Point mutations in a minibinder against a Bilophila cupin protein

The target is the (S)-ureidoglycine aminohydrolase cupin domain-containing protein from Bilophila.

Target sequence: MDTGLIFLGTEQAVEHVPGRPEHVLDGDPLTNVWRNAVHPSGKMHAGVWDCRAGAFELPCHASTELCVITEGSAEIEDAQGRKTLVKPGDAFIIPQGSRTVWRIEEYVKKYYLCVLDLED

Starting binder sequence: NMKEKLEKAEKLSKGFLKKAEKLYKKYNKGDNKKIEKLYKKARRKLKREYLIYYIDIQQGIGDEEKYIKKSEEILEEAEEEFKKAQ

A model of the two together, with the target as the first chain:
Amino acid sequence: MDTGLIFLGTEQAVEHVPGRPEHVLDGDPLTNVWRNAVHPSGKMHAGVWDCRAGAFELPCHASTELCVITEGSAEIEDAQGRKTLVKPGDAFIIPQGSRTVWRIEEYVKKYYLCVLDLED
Amino acid sequence: NMKEKLEKAEKLSKGFLKKAEKLYKKYNKGDNKKIEKLYKKARRKLKREYLIYYIDIQQGIGDEEKYIKKSEEILEEAEEEFKKAQ
Repeated sequence: MDTGLIFLGTEQAVEHVPGRPEHVLDGDPLTNVWRNAVHPSGKMHAGVWDCRAGAFELPCHASTELCVITEGSAEIEDAQGRKTLVKPGDAFIIPQGSRTVWRIEEYVKKYYLCVLDLED
Repeated sequence: NMKEKLEKAEKLSKGFLKKAEKLYKKYNKGDNKKIEKLYKKARRKLKREYLIYYIDIQQGIGDEEKYIKKSEEILEEAEEEFKKAQ
């Protein structure tokens, strides 16, 4: 682990990767990932993620993820069909294995920290 | 689809780990602690690249060719280190 503080932010990123979700439901939800930290084990990743307007599904989250919304908003639907609007200042955890649908009217940006709980 | 990509990624990772083990056995004919330490280092690097790629696939930014290339570079570096340490 590095000595000192590792700040999350687009300017502090060691890598910037544009992308898009695998399972798009609506629109063209283009994404960006700015990586700020990857633990030497590879099991903990942290950075910034944003997404353009659209909708997508993550059928099975690969990691447990802390999300802190910093800009914009999204509606997140869980496996029970509950829809939650998340907005700047909201912090929540998506457990590994969760199914979610993200719906973004304009834009959303978050800090993330994910932890992979994979069998060795 | 995503499931197929994840299954292929796991198969590739197991293959790279097997290649690392073969290189280790080739160069560690005795009980050379330096080569053993270098081998463990190579395994950690290969596993780290696999976990990065695993998350990348789900985030929609997975690049299989890049993952393979990085893993092959790790194996090449490890072999050069084994040669110097034997």

All structures and effects on binding described here are computer predictions, not measurements.

Round 1. Methionine in place of Ile52, on the binder's second helix, is expected to hurt badly. The isoleucine rests against the target's Val38 and His45, while the mutant has no reliable predicted placement. Methionine is also hydrophobic, so this patch may need the compact, branched shape of isoleucine. The starting design remains the parent sequence.

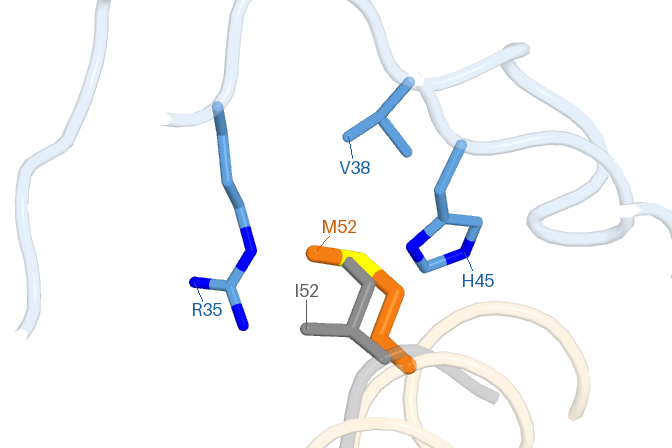
Methionine (orange) in place of the binder's Ile52 (gray), with target residues Arg35, Val38 and His45 in blue. Only one of the repeated predictions is pictured each time, with dashes for its possible hydrogen bonds; the text follows the consensus of the predictions, so the two can differ.

Round 2. With tyrosine in place of Ile52, the mutation is again expected to hurt a great deal, and it is dropped. No trustworthy complex emerges to compare with the isoleucine's packing on target Val38 and His45. Since a flexible chain and a large ring both fare poorly, a reasonable inference is that the space is closely fitted to isoleucine.

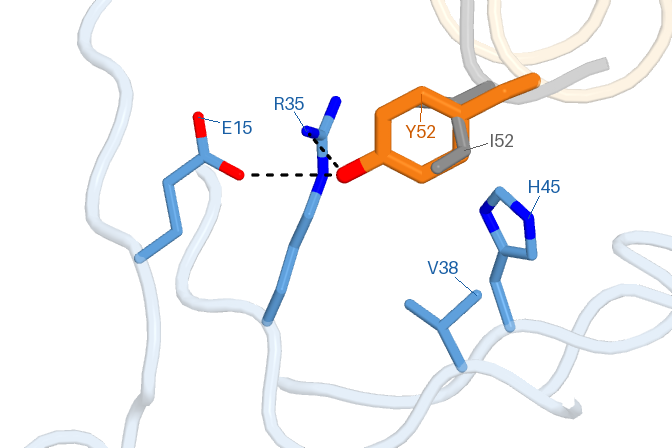
Tyrosine in place of Ile52, shown with the target's Glu15, Arg35, Val38 and His45.

Round 3. Tyrosine in place of Leu6 on the first helix, together with histidine in place of Lys47 on the second, is expected to help. Neither original residue has a consistent contact with the target. Tyr6 now lies against target Ala62, His47 touches and hydrogen-bonds to target Asp120, and the binder's Met2 gains contact with target Leu58. Either mutation could account for the improvement, and both enter the parent sequence.

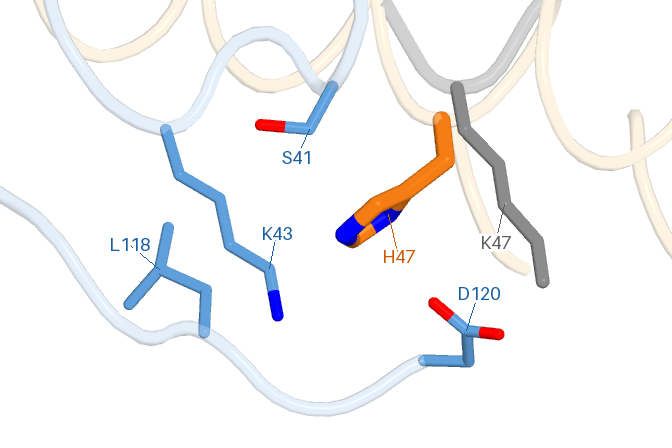
Histidine in place of Lys47, with target residues Ser41, Lys43, Leu118 and Asp120.

Round 4. Pairing valine in place of Leu51 with phenylalanine in place of Tyr54 is expected to hurt severely, so neither is kept. In the parent sequence, Leu51 reaches from the second helix to target Gly42, Lys43, Leu116 and Leu118, and Tyr54 covers target Ala62 and Leu118. The mutant cannot be placed with confidence. Valine shortens the side chain and phenylalanine removes a hydroxyl, but their effects cannot be separated.

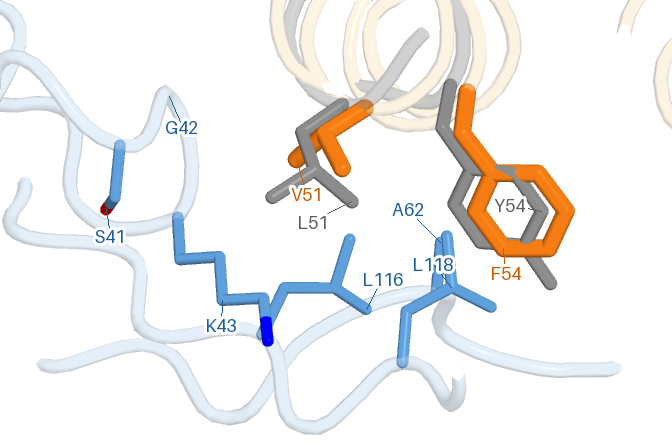
Valine in place of Leu51 and phenylalanine in place of Tyr54, with the target's Gly42, Lys43, Ala62, Leu116 and Leu118.

Round 5. Valine in place of Tyr50, also on the second helix, is expected to hurt greatly and is discarded. The tyrosine only grazes target Leu118, yet the mutant has no dependable binding arrangement. The contacts do not explain so large a loss. One possibility is that valine, a relatively poor helix former, unsettles the binder itself.

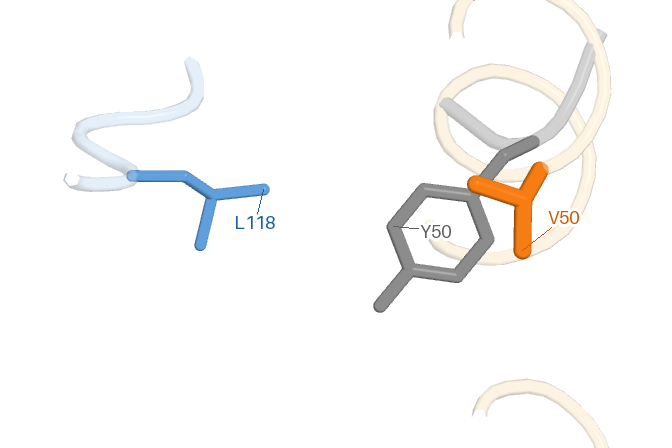
Valine in place of Tyr50, shown with target Leu118.

Round 6. Alanine in place of Met2 and threonine in place of Ile61 are together expected to hurt badly, and the parent sequence stands. Met2, at the start of the first helix, contacts target Glu22, His23, Leu58 and Pro59, while Ile61, in a binder loop, sits on target Val17 and Val33. Both mutations remove nonpolar surface, which may be why the mutant's position on the target is uncertain. Neither can be blamed alone.

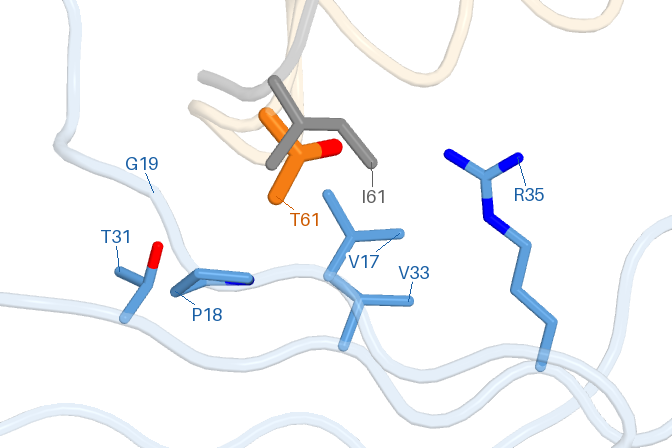
Threonine in place of Ile61, with target residues Val17, Pro18, Gly19 and Val33.

Round 7. This round combines isoleucine in place of Tyr54 with arginine in place of Gln58, a pair expected to hurt severely and not retained. The tyrosine lies on target Ala62 and Leu118. The glutamine, a turn further along the second helix, meets target His61 and Ala62 and hydrogen-bonds to the latter's backbone. Losing the ring or accommodating a long, charged arginine could each be costly, but there is no credible mutant complex to inspect.

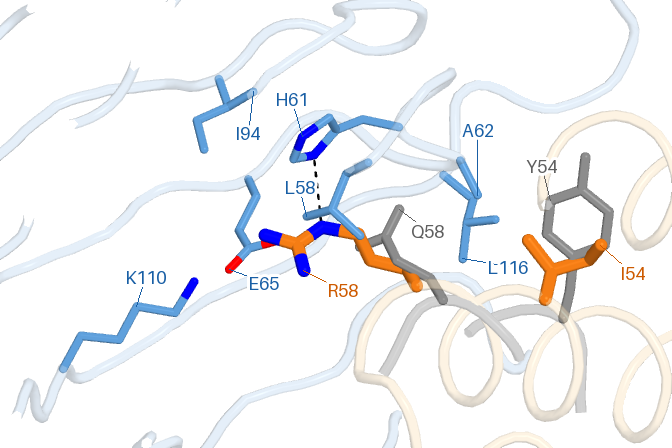
Arginine in place of Gln58 and isoleucine in place of Tyr54, with the target's Leu58, His61, Ala62, Glu65 and Leu116.

Round 8. Phenylalanine in place of Leu17 is expected to make little difference. Neither side chain at this first-helix position keeps any contact with the target, so the larger ring apparently adds nothing to the interface. The parent sequence keeps leucine.

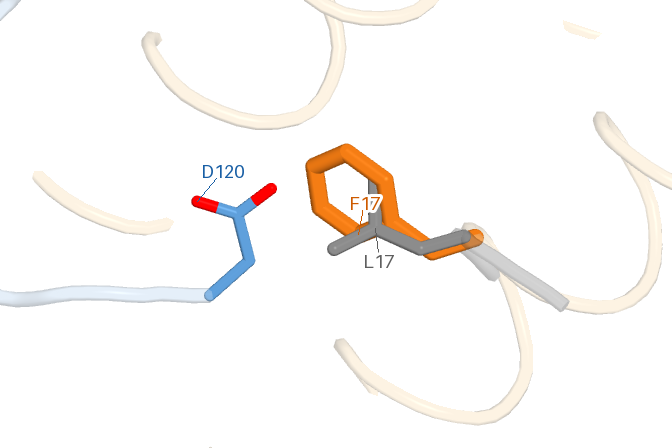
Phenylalanine in place of Leu17, with target Asp120.

Round 9. Putting serine in place of Ile55 is expected to hurt a great deal, so isoleucine stays. It extends from the second helix onto target His45 and Leu116, and with serine the binder finds no convincing placement. A small polar side chain probably cannot cover that ring and aliphatic surface.

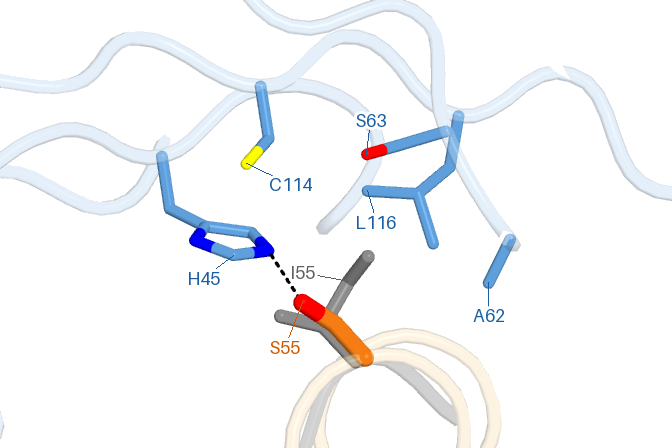
Serine in place of Ile55, shown with target His45, Ala62, Ser63, Cys114 and Leu116.

Round 10. Aspartate in place of Met2 is expected to hurt and is set aside. It still touches target Glu22 and His23, but gives up the methionine's packing on target Leu58 and Pro59 and brings a negative charge close to Glu22. Repulsion and lost packing seem to outweigh new hydrogen bonds from its backbone to target His23 and from the binder's Gln58 to the backbone of target Ser63.

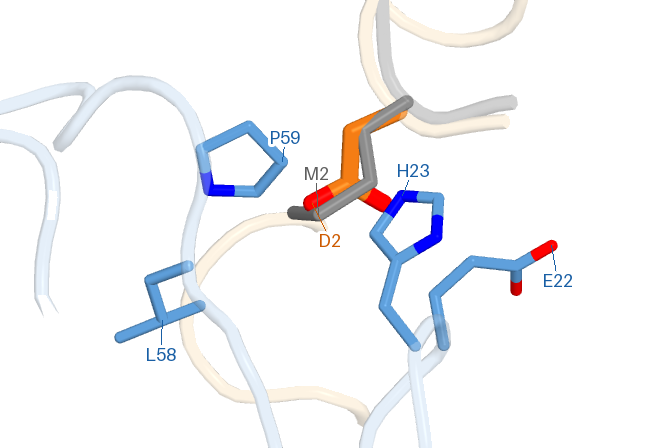
Aspartate in place of Met2, with the target's Glu22, His23, Leu58 and Pro59.

Round 11. Late in the second helix, tyrosine in place of Gln59 is expected to help. The glutamine touches only target Val33. Tyrosine keeps that contact, extends to target Trp49, Glu65 and Tyr112, and hydrogen-bonds to target Glu65 and Lys110. A ring tipped with a hydroxyl plausibly suits this mix of aromatic and charged residues. Elsewhere, the binder's Lys5 and Gln58 gain packing on target Glu22 and Leu58 respectively, and its His47 trades a hydrogen bond with target Asp120 for one with the backbone of target Leu118. Tyr59 joins the parent sequence.

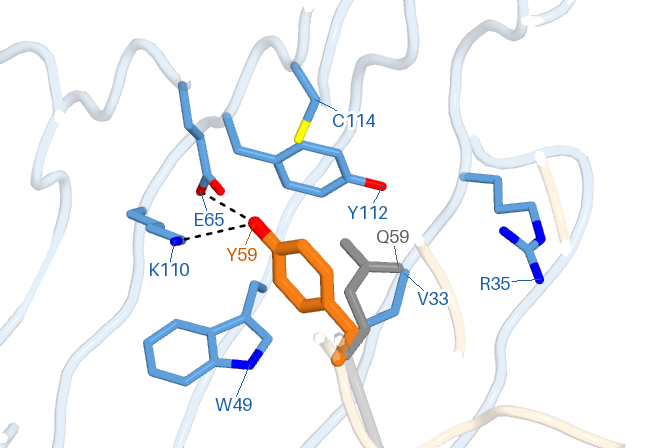
Tyrosine in place of Gln59, with target residues Val33, Trp49, Glu65, Lys110 and Tyr112.

Round 12. Lysine in place of Leu51 is expected neither to help nor to hurt, and leucine is retained. Lysine preserves the contacts with target Gly42, Lys43, Leu116 and Leu118, presumably through its long hydrocarbon stem, and adds a salt bridge to target Asp120. The binder's Tyr54 also picks up target Leu116. These gains may be offset as Met2 leaves target His23 and His47 loses its hydrogen bond to the target backbone.

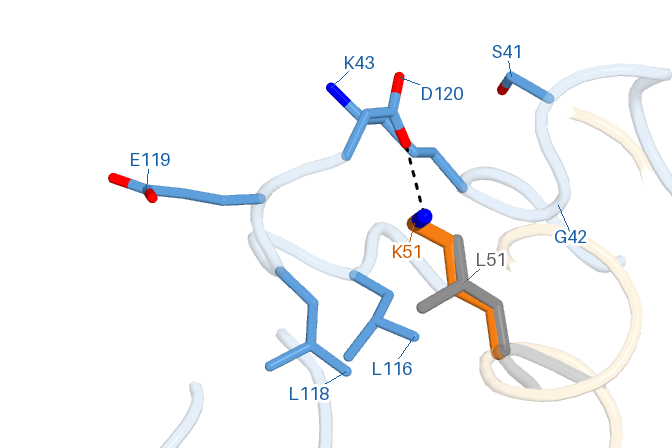
Lysine in place of Leu51, shown with the target's Gly42, Lys43, Leu116, Leu118 and Asp120.

Round 13. A serine in place of Tyr54 is expected to hurt and is not carried forward. Where the ring covers target Ala62 and Leu118, serine only brushes Ala62, which suggests that bulk matters here. The binder's His47 also shifts from target Leu118 and Asp120 to a hydrogen bond with Asp117, and Met2 loses touch with target His23.

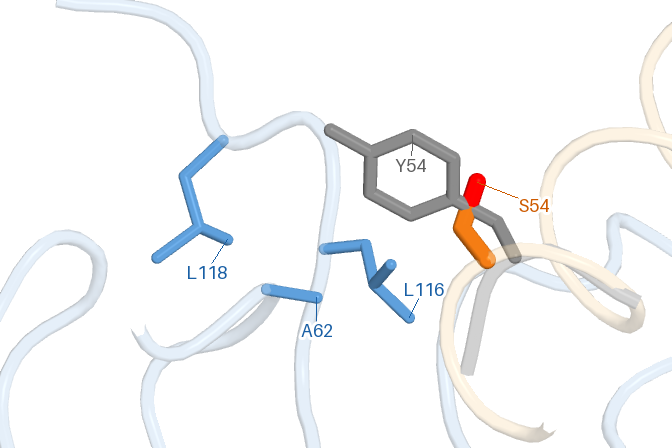
Serine in place of Tyr54, with target Ala62, Leu116 and Leu118.

Round 14. On the first helix, leucine in place of Lys3 is expected to help. The lysine has no lasting target contact, whereas leucine settles against target Cys60, a likely match for a nonpolar side chain. The binder's Tyr6 now also touches that cysteine and hydrogen-bonds to its backbone. Met2 exchanges its packing on target Glu22 and His23 for a hydrogen bond from its own backbone to Glu22, and Lys5 loses packing there too. The benefit may therefore involve this whole end of the helix. Leu3 enters the parent sequence.

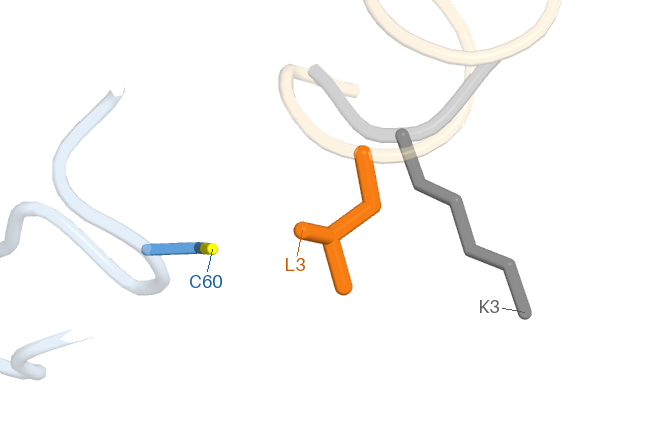
Leucine in place of Lys3, shown with the target's Cys60.

Round 15. Methionine in place of Gln58 is expected to hurt, so glutamine remains. Methionine still meets target His61 and Ala62, but loses target Leu58 and the hydrogen bonds to target Glu65 and the Ala62 backbone. The binder's Tyr6 also loses packing on target Cys60, and new contacts between Arg48 and target Val38 do not make up the difference. The site appears to favor the polar amide over a nonpolar chain of similar length.

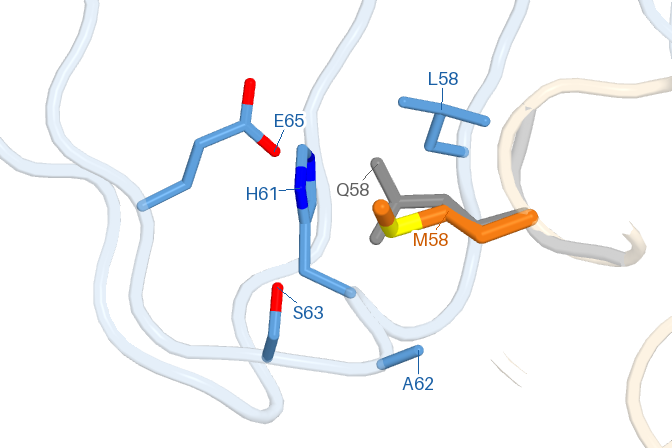
Methionine in place of Gln58, with target residues Leu58, His61, Ala62, Ser63 and Glu65.

Round 16. Taken together, threonine in place of Ile55 and leucine in place of Ile61 are expected to hurt greatly, and both are dropped. Ile55 now rests on target His45, Ser63, Cys114 and Leu116, and Ile61 on target Val17 and Val33. The mutant complex is too uncertain to read. A penalty for a smaller, polar residue at binder position 55 would agree with round 9, though the altered branching at position 61 may also contribute.

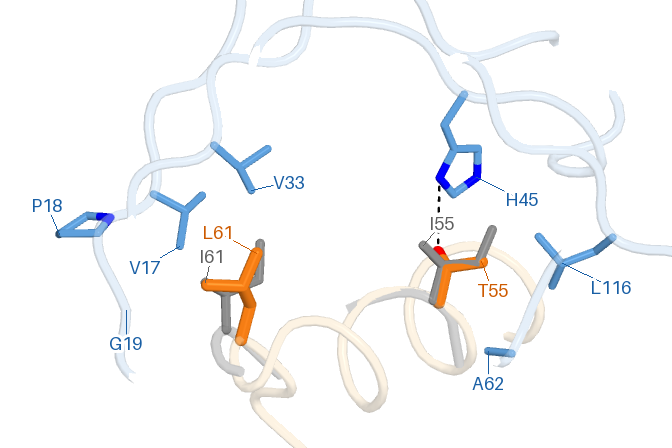
Threonine in place of Ile55 and leucine in place of Ile61, with the target's Val17, Val33, His45 and Leu116.

Round 17. With lysine in place of Arg48 on the second helix, binding is expected to stay about the same. Lysine keeps the contacts with target Pro40 and Ser41 and adds Gly42, but lacks the arginine's hydrogen bond to the Pro40 backbone. That bond seems dispensable when another long, positive side chain lies along this target loop. The parent sequence keeps arginine.

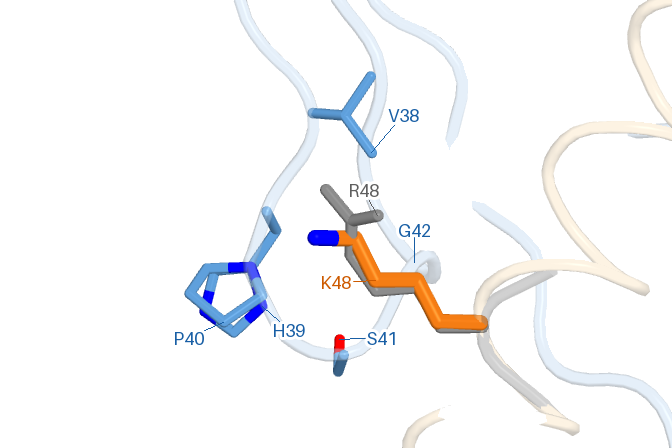
Lysine in place of Arg48, shown with target Val38, His39, Pro40, Ser41 and Gly42.

Round 18. Glutamine in place of Tyr6 is expected to hurt badly and is rejected. Tyrosine lies against target Cys60 and Ala62 and hydrogen-bonds to the Cys60 backbone, while glutamine hardly reaches Ala62. The binder's Leu3 also leaves target Cys60, and the backbones of Asn1 and Met2 lose their hydrogen bonds to target Glu22. Although binder residues Met2, Lys5 and Ile55 gain some packing, the pattern suggests that the ring holds the start of the first helix in position.

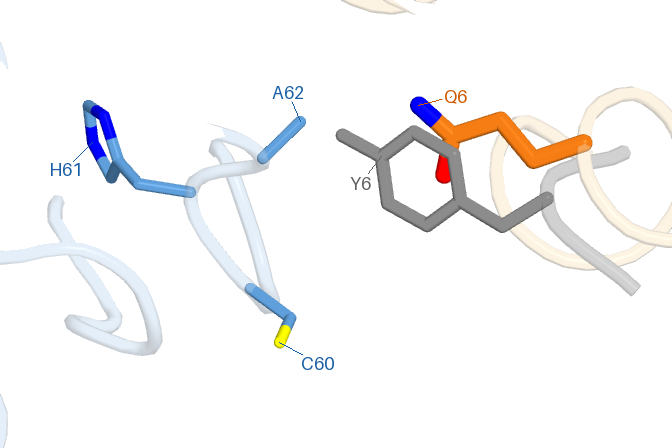
Glutamine in place of Tyr6, with the target's Cys60, His61 and Ala62.

The best design overall comes from round 14 and is predicted to bind far better than the start, with a confidently modelled interface. It carries leucine in place of Lys3, tyrosine in place of Leu6, histidine in place of Lys47 and tyrosine in place of Gln59.

Final binder sequence: NMLEKYEKAEKLSKGFLKKAEKLYKKYNKGDNKKIEKLYKKARRKLHREYLIYYIDIQYGIGDEEKYIKKSEEILEEAEEEFKKAQ

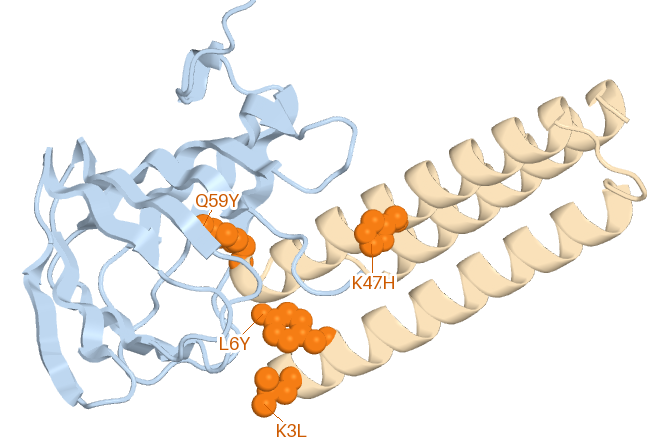
The whole final complex, with the target in pale blue, the binder in pale orange and the side chains that differ from the start as orange spheres.

Against this target, the predictions favor a closely fitted hydrophobic face on the binder's second helix: Ile52 against target Val38 and His45, Ile55 against target His45, Cys114 and Leu116, and Tyr54 over target Ala62 and Leu116. Binder position 51 accepts leucine or lysine, and position 48 arginine or lysine. Further along, they favor side chains that both pack and hydrogen-bond, with Gln58 at the target's Ala62 backbone and Glu65, and Tyr59 among target Trp49, Glu65 and Lys110.

On the first helix, the predictions favor nonpolar Met2 and Leu3 and aromatic Tyr6 against the target loop from Pro59 to Ala62. The binder's Ile61 covers target Val17 and Val33, and its Lys5, Asp56 and Lys66 form salt bridges with target Glu22, Arg35 and Glu15 respectively, though no round isolates their value. His47 is also unproven and has no steady contact in the final complex. The binder changes to avoid are methionine or tyrosine at 52, small polar residues at 54 or 55, valine at 50, methionine at 58, glutamine at 6, and a negative charge at 2 beside the target's Glu22.